The target is the tRNA threonylcarbamoyladenosine biosynthesis protein TsaE from Desulfobotulus.

Target sequence: METLSITRKSHSPEESFRLAESLGLRIQTPCRIALYGDLGAGKTHFVQGLASGLGVAEGSYVTSPSYALIHSYEARLPLHHADLYRLSHSDEVFDIGLYELMASEAVTVVEWAERMEGMEIFDLEIRIEIHGESERTIRAQASGLHFQDLLRSWQQVSHPE

Starting minibinder: QDRTERARGFASAMHRVYKRLRKEGVDRADLNRAFAIIFKLFLRFQAFDEETTARLDAMSAEEILAYLRRLEERLR

Predicted structure:
């Protein structure tokens, strides 16, 4: 029932990428991640950092069909990146196969997760807030002991480089 | 394993239940709550077999919602 919330500040896109990368390095088990933030907050850039930390090779390689609104990458754990911006109803999430991926042995990151409205369906909830041209606050929340420990580890050792 | 196959079976079964509840006019909030409960049950127990699916397929929308509310209380 209890949750842990950790806040990280970022002063540049590069710092945001490195924070996301350090989080990705620590993810060793299947993980469902909700990613929130206004348009232009840097959500996709954050996912690029996560992908790097998971071991996704730089540059383009095997991807999902573009019409599926989900891009998948080979990594230490498969990474599925979904963007629900264009969906009108939560039931359309079934049509794109997202729930199947979320239940699998993978890291699944969902942008615009508000469309799902489910409570306690994600292991991590990450909110990026804009505070200036390059200033961001990255708030991460976990409700399970395993992912709370992961966030504590992320808080302790991560230094912007 | 079997986990990937189970996830596919789970997702397919849940899609059928969700579509039926929607067709019967269950409101959006109740639909979303029902799915979240079922998803959390699958993640926790990793059990969603043909027998469970058949039982859900035989229930009315009202019965499904009542059943899921009871299970949600058990998860707490």
């Amino acid at each position: 029932m209890e949750t842990l919330s950790i806040t990280r500040k970022s002063h540049s896109p590069e710092e945001s990428f490195r924070l996301a990368e350090s989080l990705g390095l620590r993810i060793q088990t299947p993980c469902r991640i909700a990613l929130y933030g206004d348009l232009g907050a840097g959500k996709t850039h954050f996912v690029q950092g996560l992908a790097s930390g998971l071991g996704v090779a730089e540059g383009s390689y095997v991807t999902s069909p573009s019409y599926a609104l989900i891009h998948s990458y080979e990594a230490r754990l498969p990474l599925h990146h979904a963007d629900l911006y264009r969906l009108s109803h939560s039931d359309e999430v079934f049509d794109i196969g997202l729930y199947e991926l979320m239940a699998s042995e993978a890291v699944t990151v969902v942008e615009w997760a508000e469309r799902m409205e489910g409570m306690e369906i994600f292991d991590l909830e990450i909110r990026i807030e804009i505070h200036g041209e390059s200033e961001r606050t990255i708030r991460a929340q976990a409700s399970g002991l395993h992912f709370q420990d992961l966030l504590r580890s992320w808080q302790q050792v991560s230094h912007p480089e | 394993q079997d986990r990937t196959e189970r996830a596919r079976g789970f997702a397919s079964a849940m899609h059928r239940v969700y579509k039926r509840l929607r067709k019967e006019g269950v409101d959006r909030a109740d639909l979303n709550r029902a799915f979240a409960i079922i998803f959390k049950l699958f993640l926790r127990f990793q059990a969603f077999d043909e027998e469970t699916t058949a039982r859900l397929d035989a229930m009315s929308a009202e019965e499904i919602l009542a059943y899921l509310r009871r299970l949600e209380e058990r998860l707490r």

All structures and binding effects here are model predictions, and experiments might show something different.

## Round 1: F39R

The binder's F39, in helix 2, rests against target residues R32, M102, A103 and I121. Mutating it to arginine lowers predicted affinity, and the variant cannot be placed on the target with confidence. The likely problem is that a positive charge replaces an aromatic ring in a mostly nonpolar site that already has an arginine beside it. The starting design remains the running best.

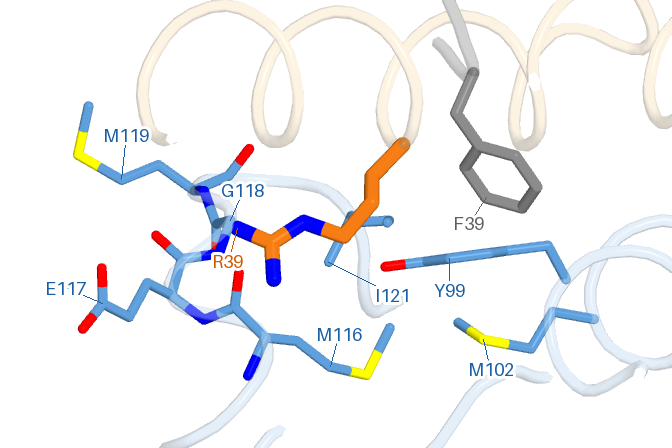
F39R laid onto the earlier pose, with the old side chain gray, the new one orange and target residues, including Y99, M102 and I121, blue. The close-ups each come from a single predicted structure, whose polar contacts are dashed; the description keeps to bonds found in a majority of the models.

## Round 2: L43V

One turn further along helix 2, L43 lies against the target's R32 and A103. With valine here, predicted affinity is higher, and L43V becomes the running best.

Valine keeps both contacts. In binder helix 1, A7 now reaches target S104 and F10 reaches target A103, while the binder's K40 loses its salt bridge to target E120. The shorter side chain may let the helices settle closer around A103.

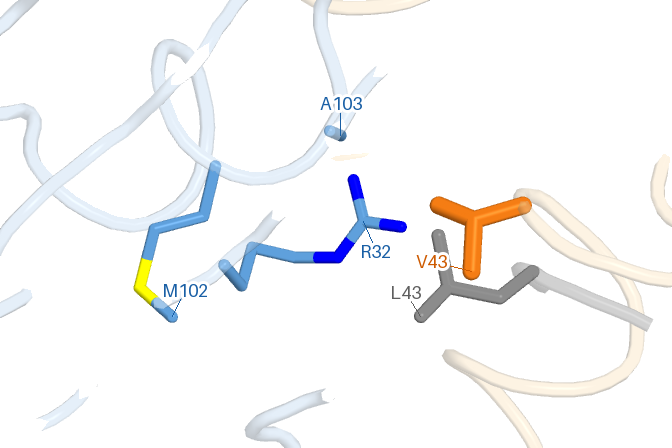
L43V beside target residues R32, M102 and A103.

## Round 3: A36S

The binder's A36, in helix 2, only grazes target E120 and I121. Serine leaves predicted affinity about the same, so it is not kept.

The new hydroxyl hydrogen-bonds to the backbone of E120, and the binder's N32 gains contact with target G118. However, target E117 loses a salt bridge from binder R28 and a backbone hydrogen bond from N32. One set of contacts on this loop seems to be traded for another.

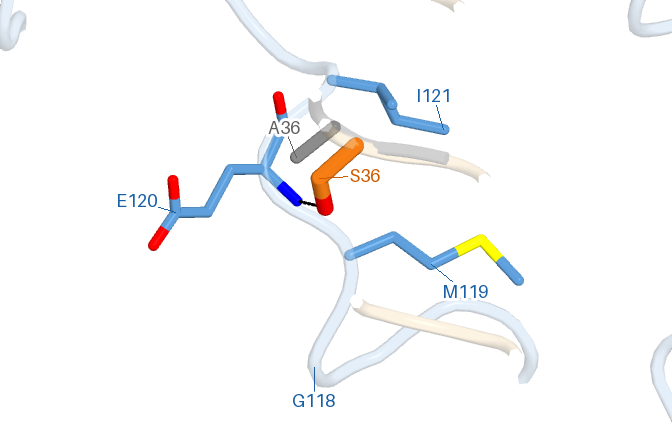
A36S with the target loop from G118 to I121.

## Round 4: Q1M/T4E/A11V/F35A

At the binder's N-terminus, Q1 has no lasting target contact. In helix 1, T4 brushes target E100 and A11 sits against it, while F35 in helix 2 lies on target F94 and M119. Together the mutations make no clear difference to predicted affinity, and the running best stands.

M1 and E4 stay clear of the target, V11 touches Y99 as well as E100, and A35 hardly reaches the old ring's partners. Binder M14 meets target F94 and binder A36 meets M119, but binder R8 loses its salt bridge to E100. New nonpolar contacts may make up for the missing ring, though the individual effects cannot be separated.

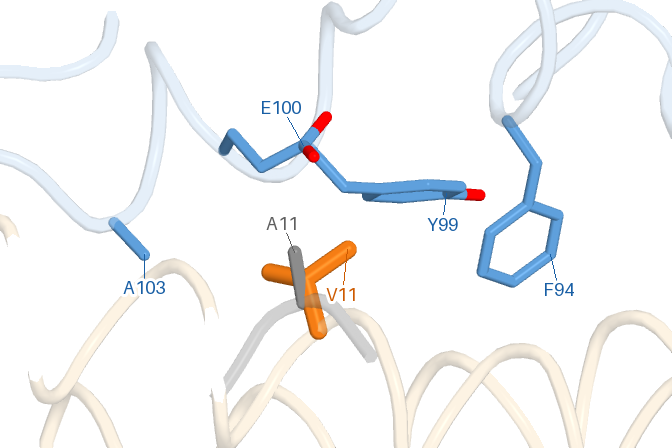
A11V among target residues F94, Y99, E100 and A103.

## Round 5: F35Y

This mutation adds a hydroxyl to the binder ring that contacts target F94 and M119. Predicted affinity is lower, and tyrosine is dropped. No reliable bound arrangement emerges, so the reason is uncertain, but the hydroxyl may be crowded or lack a hydrogen-bond partner among these nonpolar side chains.

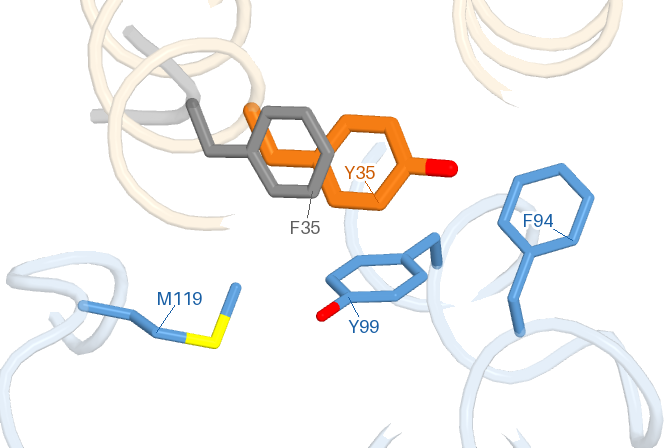
F35Y near target residues F94, Y99 and M119.

## Round 6: F35A

Here alanine alone replaces the binder's F35, removing the ring from target F94 and M119. Predicted affinity falls sharply, and the running best still carries only L43V.

The model finds no convincing way to dock the variant. This version of the binder appears to depend on the ring, which suggests that the accompanying mutations in round 4 compensated for its loss.

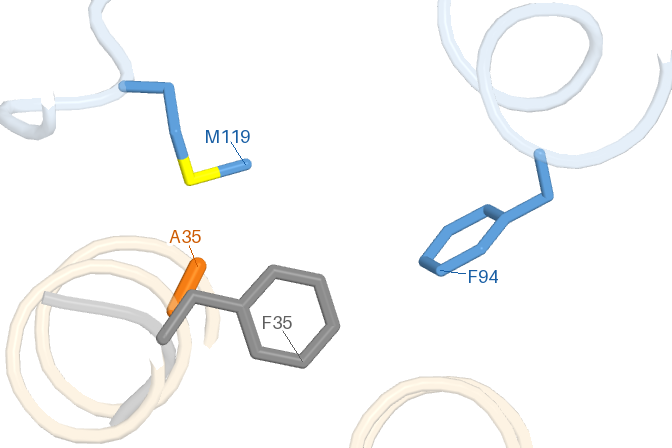
F35A laid onto the earlier pose, next to target F94 and M119.

## Round 7: R3P/A36S/K40R/R44D

R3, in binder helix 1, forms a salt bridge with target E105. In helix 2, A36 skims target E120 and I121, while K40 and R44 make no persistent contact. The combination has higher predicted affinity, and all of it joins L43V in the running best.

P3 still touches E105, without the salt bridge. S36 hydrogen-bonds to the E120 backbone, R40 pairs with the E120 side chain, and D44 has no steady partner. As in round 3, binder N32 reaches target G118 and binder R28 lets go of E117. Holding E120 by both backbone and side chain could explain the gain, but A36S was neutral alone and the other mutations are not tested separately.

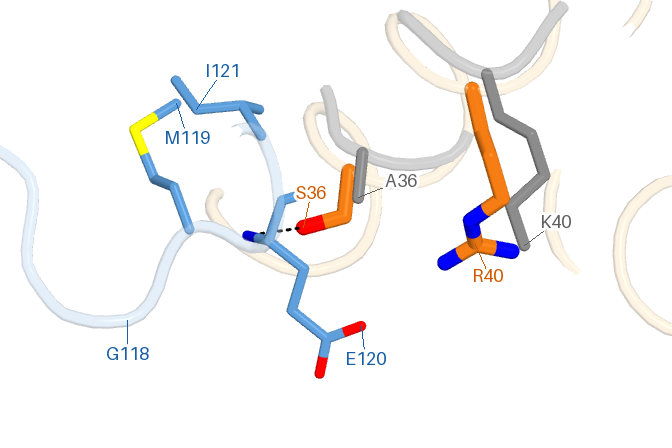
A36S and K40R beside target residues G118, M119, E120 and I121.

## Round 8: F35A

Alanine again replaces the binder's F35, which still contacts target F94 and M119 in the updated running best. This time predicted affinity is higher, and the mutation is carried forward.

A35 touches only M119, and binder V43 loses contact with target R32. These contacts do not explain the improvement. One possibility is that the round 7 mutations hold helix 2 well enough for the ring to become unnecessary bulk. Rounds 6 and 8 show that the same mutation can have opposite predicted effects depending on the rest of the binder.

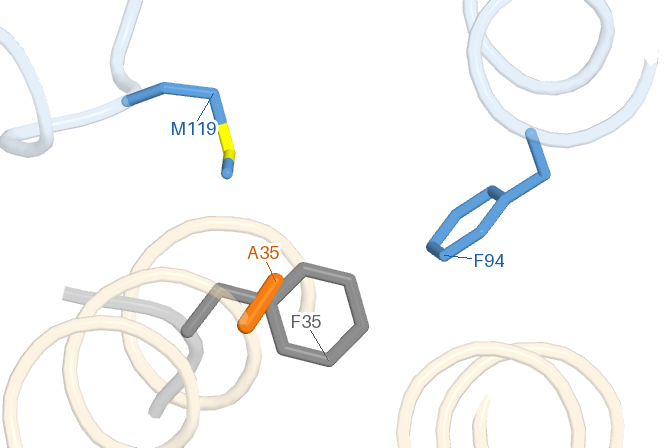
F35A with target residues F94 and M119.

## Round 9: N32K

The binder's N32, in helix 2, hydrogen-bonds to the backbone of target E117 and leans on M119. Lysine brings much lower predicted affinity and is not kept.

The variant's position on the target is too uncertain to give contacts. A compact, neutral amide suits a close approach to a loop backbone, whereas a long, charged side chain is probably hard to accommodate there, even with a glutamate nearby.

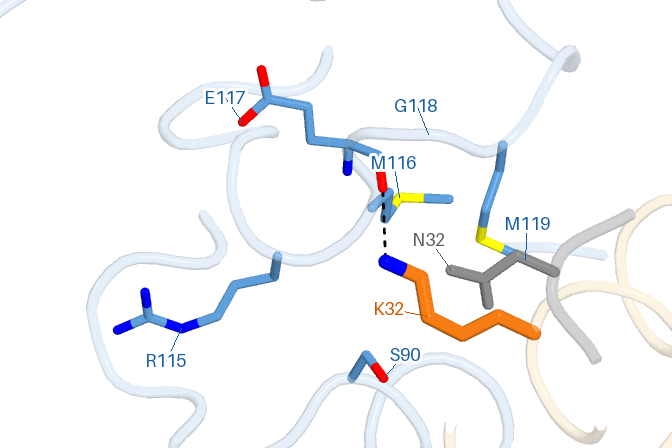
N32K near target S90 and the stretch from R115 to M119.

## Round 10: A7R/R8K/R28H/N32M

In binder helix 1, A7 contacts target A103 and S104, and R8 forms a salt bridge with E100. In helix 2, R28 hydrogen-bonds to target S90, and N32 engages the E117 backbone and M119. Predicted affinity is essentially unchanged by the set, so the running best stays.

R7 keeps alanine's contacts, but K8 and H28 only brush the target. M32 gives up the hydrogen bond and lies against G118 and M119. Binder S36 gains target M119, binder F39 gains target Y99, and binder D44 pairs with target R32, which may offset the losses. Position 32 can evidently hold a long, uncharged side chain in this setting, hinting that charge contributed to the lysine result.

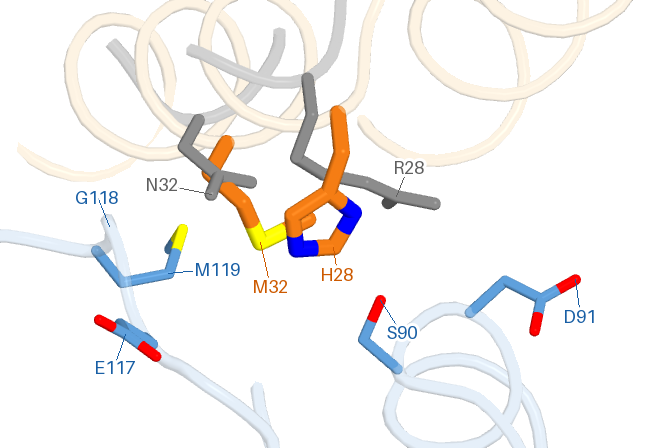
N32M and R28H with target residues S90, D91, E117, G118 and M119.

## Round 11: F39H

Histidine replaces the binder phenylalanine that sits among target R32, M102, A103 and I121. The result is a large drop in predicted affinity, with no trustworthy model of the complex, and F39 stays.

Histidine is aromatic, but it is smaller and more polar. Together with F39R, this suggests that the site needs a hydrophobic group and that a flat ring alone is not enough.

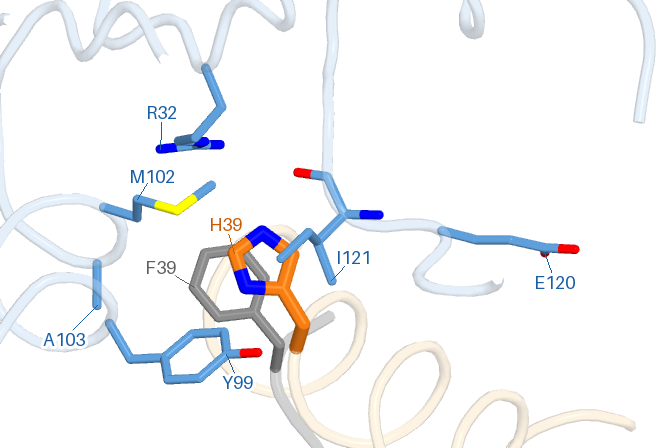
F39H laid onto the earlier pose, with target residues including R32, M102, A103 and I121.

## Round 12: L31A

L31, in binder helix 2, has no stable contact with the target. Shortening it to alanine raises predicted affinity, and L31A enters the running best.

A31 does not touch the target either, but its neighbors gain contacts: binder R28 now lies against target H89 and D91, and binder N32 hydrogen-bonds to target S90. The effect is probably indirect, with the smaller side chain letting this end of the helix adjust its fit.

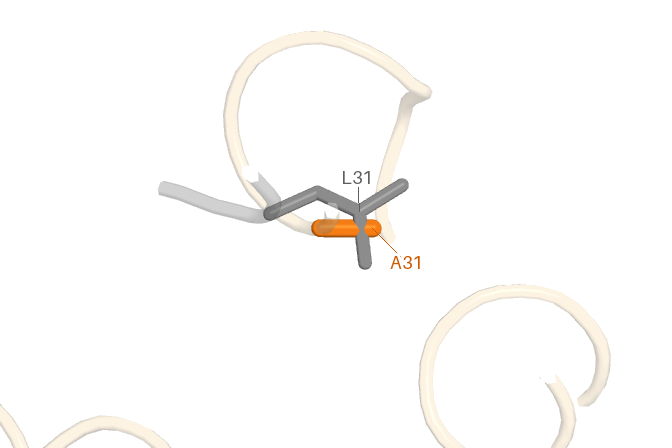
L31A, with no target residue close enough to be drawn.

## Round 13: R28V

The binder's R28 now runs alongside target H89 and D91 and forms a salt bridge with D91. Predicted affinity is lower with valine, so arginine is retained.

V28 makes only glancing contact with target S90 and E117. Binder M14, A29 and N32 pick up contacts along target E117 to M119, while binder A7 leaves A103 and S104 and binder R8 stops resting on E100. Valine has neither the reach nor the charge to engage D91, and the binder appears to shift as a result.

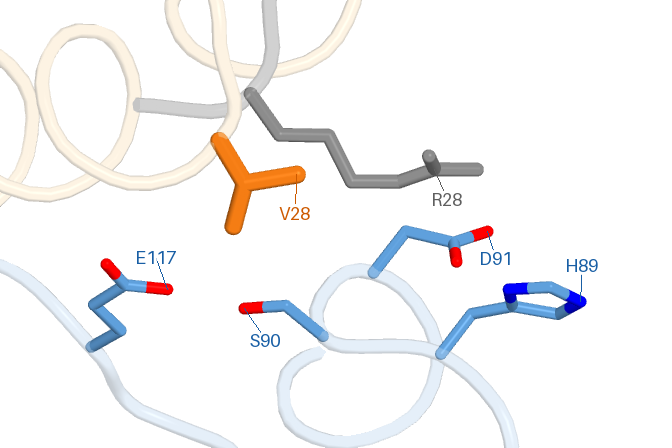
R28V with target residues H89, S90, D91 and E117.

## Round 14: D27S

D27 sits in the binder loop just before helix 2 and makes no regular target contact. Serine has little effect on predicted affinity and is not adopted. It also stays off the target, although neighboring R28 no longer lies as closely against target D91. The charge at this loop position seems to matter little.

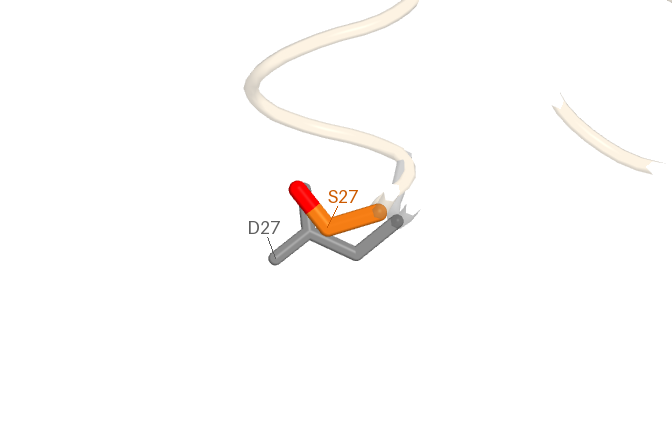
D27S, with no target residue near enough to show.

## Round 15: T4N/H15V/R28Y/S36N

In binder helix 1, T4 lightly touches target E100 and H15 rests on F94. In helix 2, R28 contacts target H89 and pairs with D91, and S36 hydrogen-bonds to the E120 backbone. Predicted affinity is far lower for the combination, leaving the running best unchanged.

N4 reaches target S104 and hydrogen-bonds to the E105 backbone, V15 stays on F94, Y28 hydrogen-bonds to H89, and N36 keeps the E120 backbone bond while adding contact with M119. Binder Y18 gains hydrogen bonds to target S90 and D91, and binder K19 pairs with D95. The salt bridge from position 28 is gone, as is binder N32's bond to the target M116 backbone. Those losses may contribute, but the contacts do not account for so large a drop, and no one mutation can be blamed.

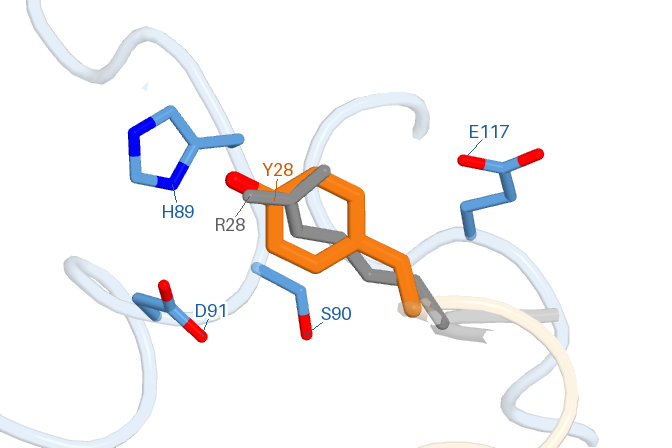
R28Y beside target residues H89, S90, D91 and E117.

## Round 16: F10W

F10, in binder helix 1, lies against target A103. Tryptophan gives lower predicted affinity and is set aside.

The larger ring reaches target Y99 as well, and binder D44 forms a salt bridge with target R32. However, binder A7 loses A103 and S104, and binder R8 no longer rests on E100. The extra bulk may prop this part of helix 1 away from the target.

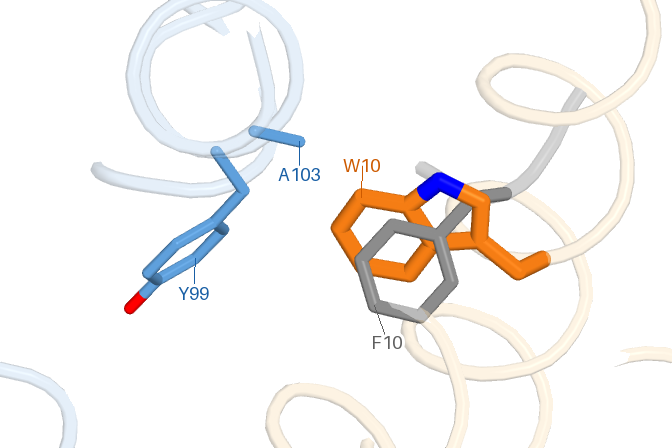
F10W next to target Y99 and A103.

## Round 17: R28H

Histidine alone replaces the binder's R28, which contacts target H89 and pairs with D91. Predicted affinity goes down, and the running best keeps arginine.

H28 merely grazes target S90 and E117, and the wider rearrangement matches that of R28V, including the loosening at binder A7 and R8. A shorter, mostly neutral side chain probably cannot maintain the link to D91. R28H was tolerated in round 10, but it came with other mutations, and R28 had no such salt bridge to lose then.

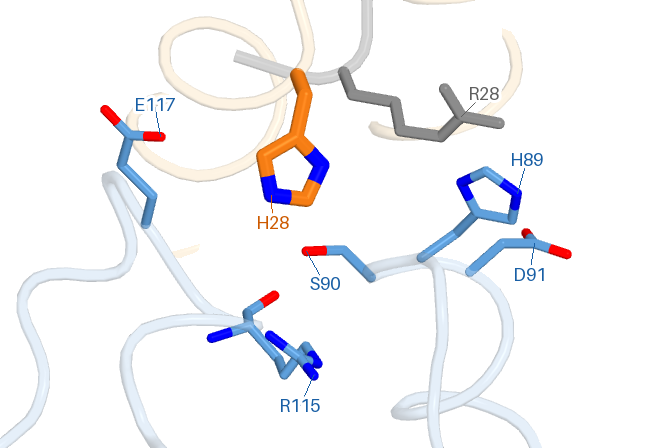
R28H with target residues H89, S90, D91, R115 and E117.

## The resulting design

The best design overall is the one from round 12, carrying R3P/L31A/F35A/A36S/K40R/L43V/R44D. Its predicted affinity is far higher than that of the starting design, and its interface is modelled with confidence.

Final sequence: QDPTERARGFASAMHRVYKRLRKEGVDRADANRAASIIFRLFVDFQAFDEETTARLDAMSAEEILAYLRRLEERLR

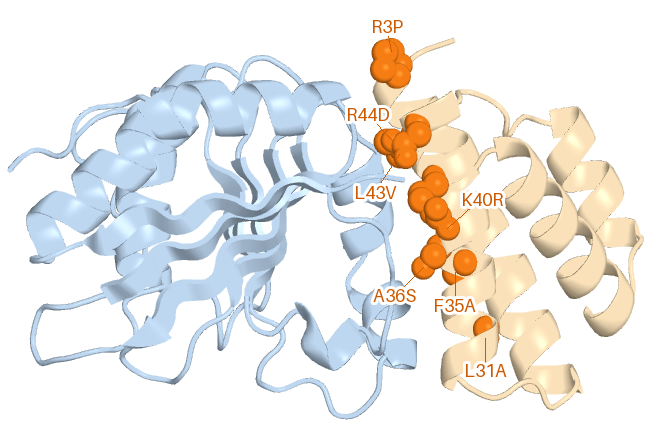
The whole final complex, with the target pale blue, the binder pale orange and side chains that differ from the start as orange spheres.

## What this target wants from a binder

The predictions favor a hydrophobic center. Binder F39 fills the site formed by target R32, M102, A103 and I121, while binder A7, F10, F42 and V43 gather around A103. Valine does better than leucine at 43, and phenylalanine better than tryptophan at 10. Binder M14, H15 and Y18 cover target F94, although none is tested by a lone mutation.

Around this center, the models favor polar side chains matched to their partners. Binder R28 supplies the length and positive charge to pair with target D91, and mutating it alone lowers predicted affinity in both cases tried. Binder R22 and Y18 also engage D91, and binder R8 pairs with E100. Small, neutral side chains suit the target loop: binder N32 hydrogen-bonds to the M116 and E117 backbones as well as to S90, and binder S36 to the E120 backbone. Neither P3 nor R40 keeps a steady contact in the final model, and binder D44 sits near the like-charged target D123, so their individual value remains open.

Alanine is favored at binder position 31, and at 35 only once the round 7 mutations are present. The predictions argue against polar or charged residues at 39, lysine at 32, short replacements at 28, extra bulk at 10 and, in the one background tested, tyrosine at 35.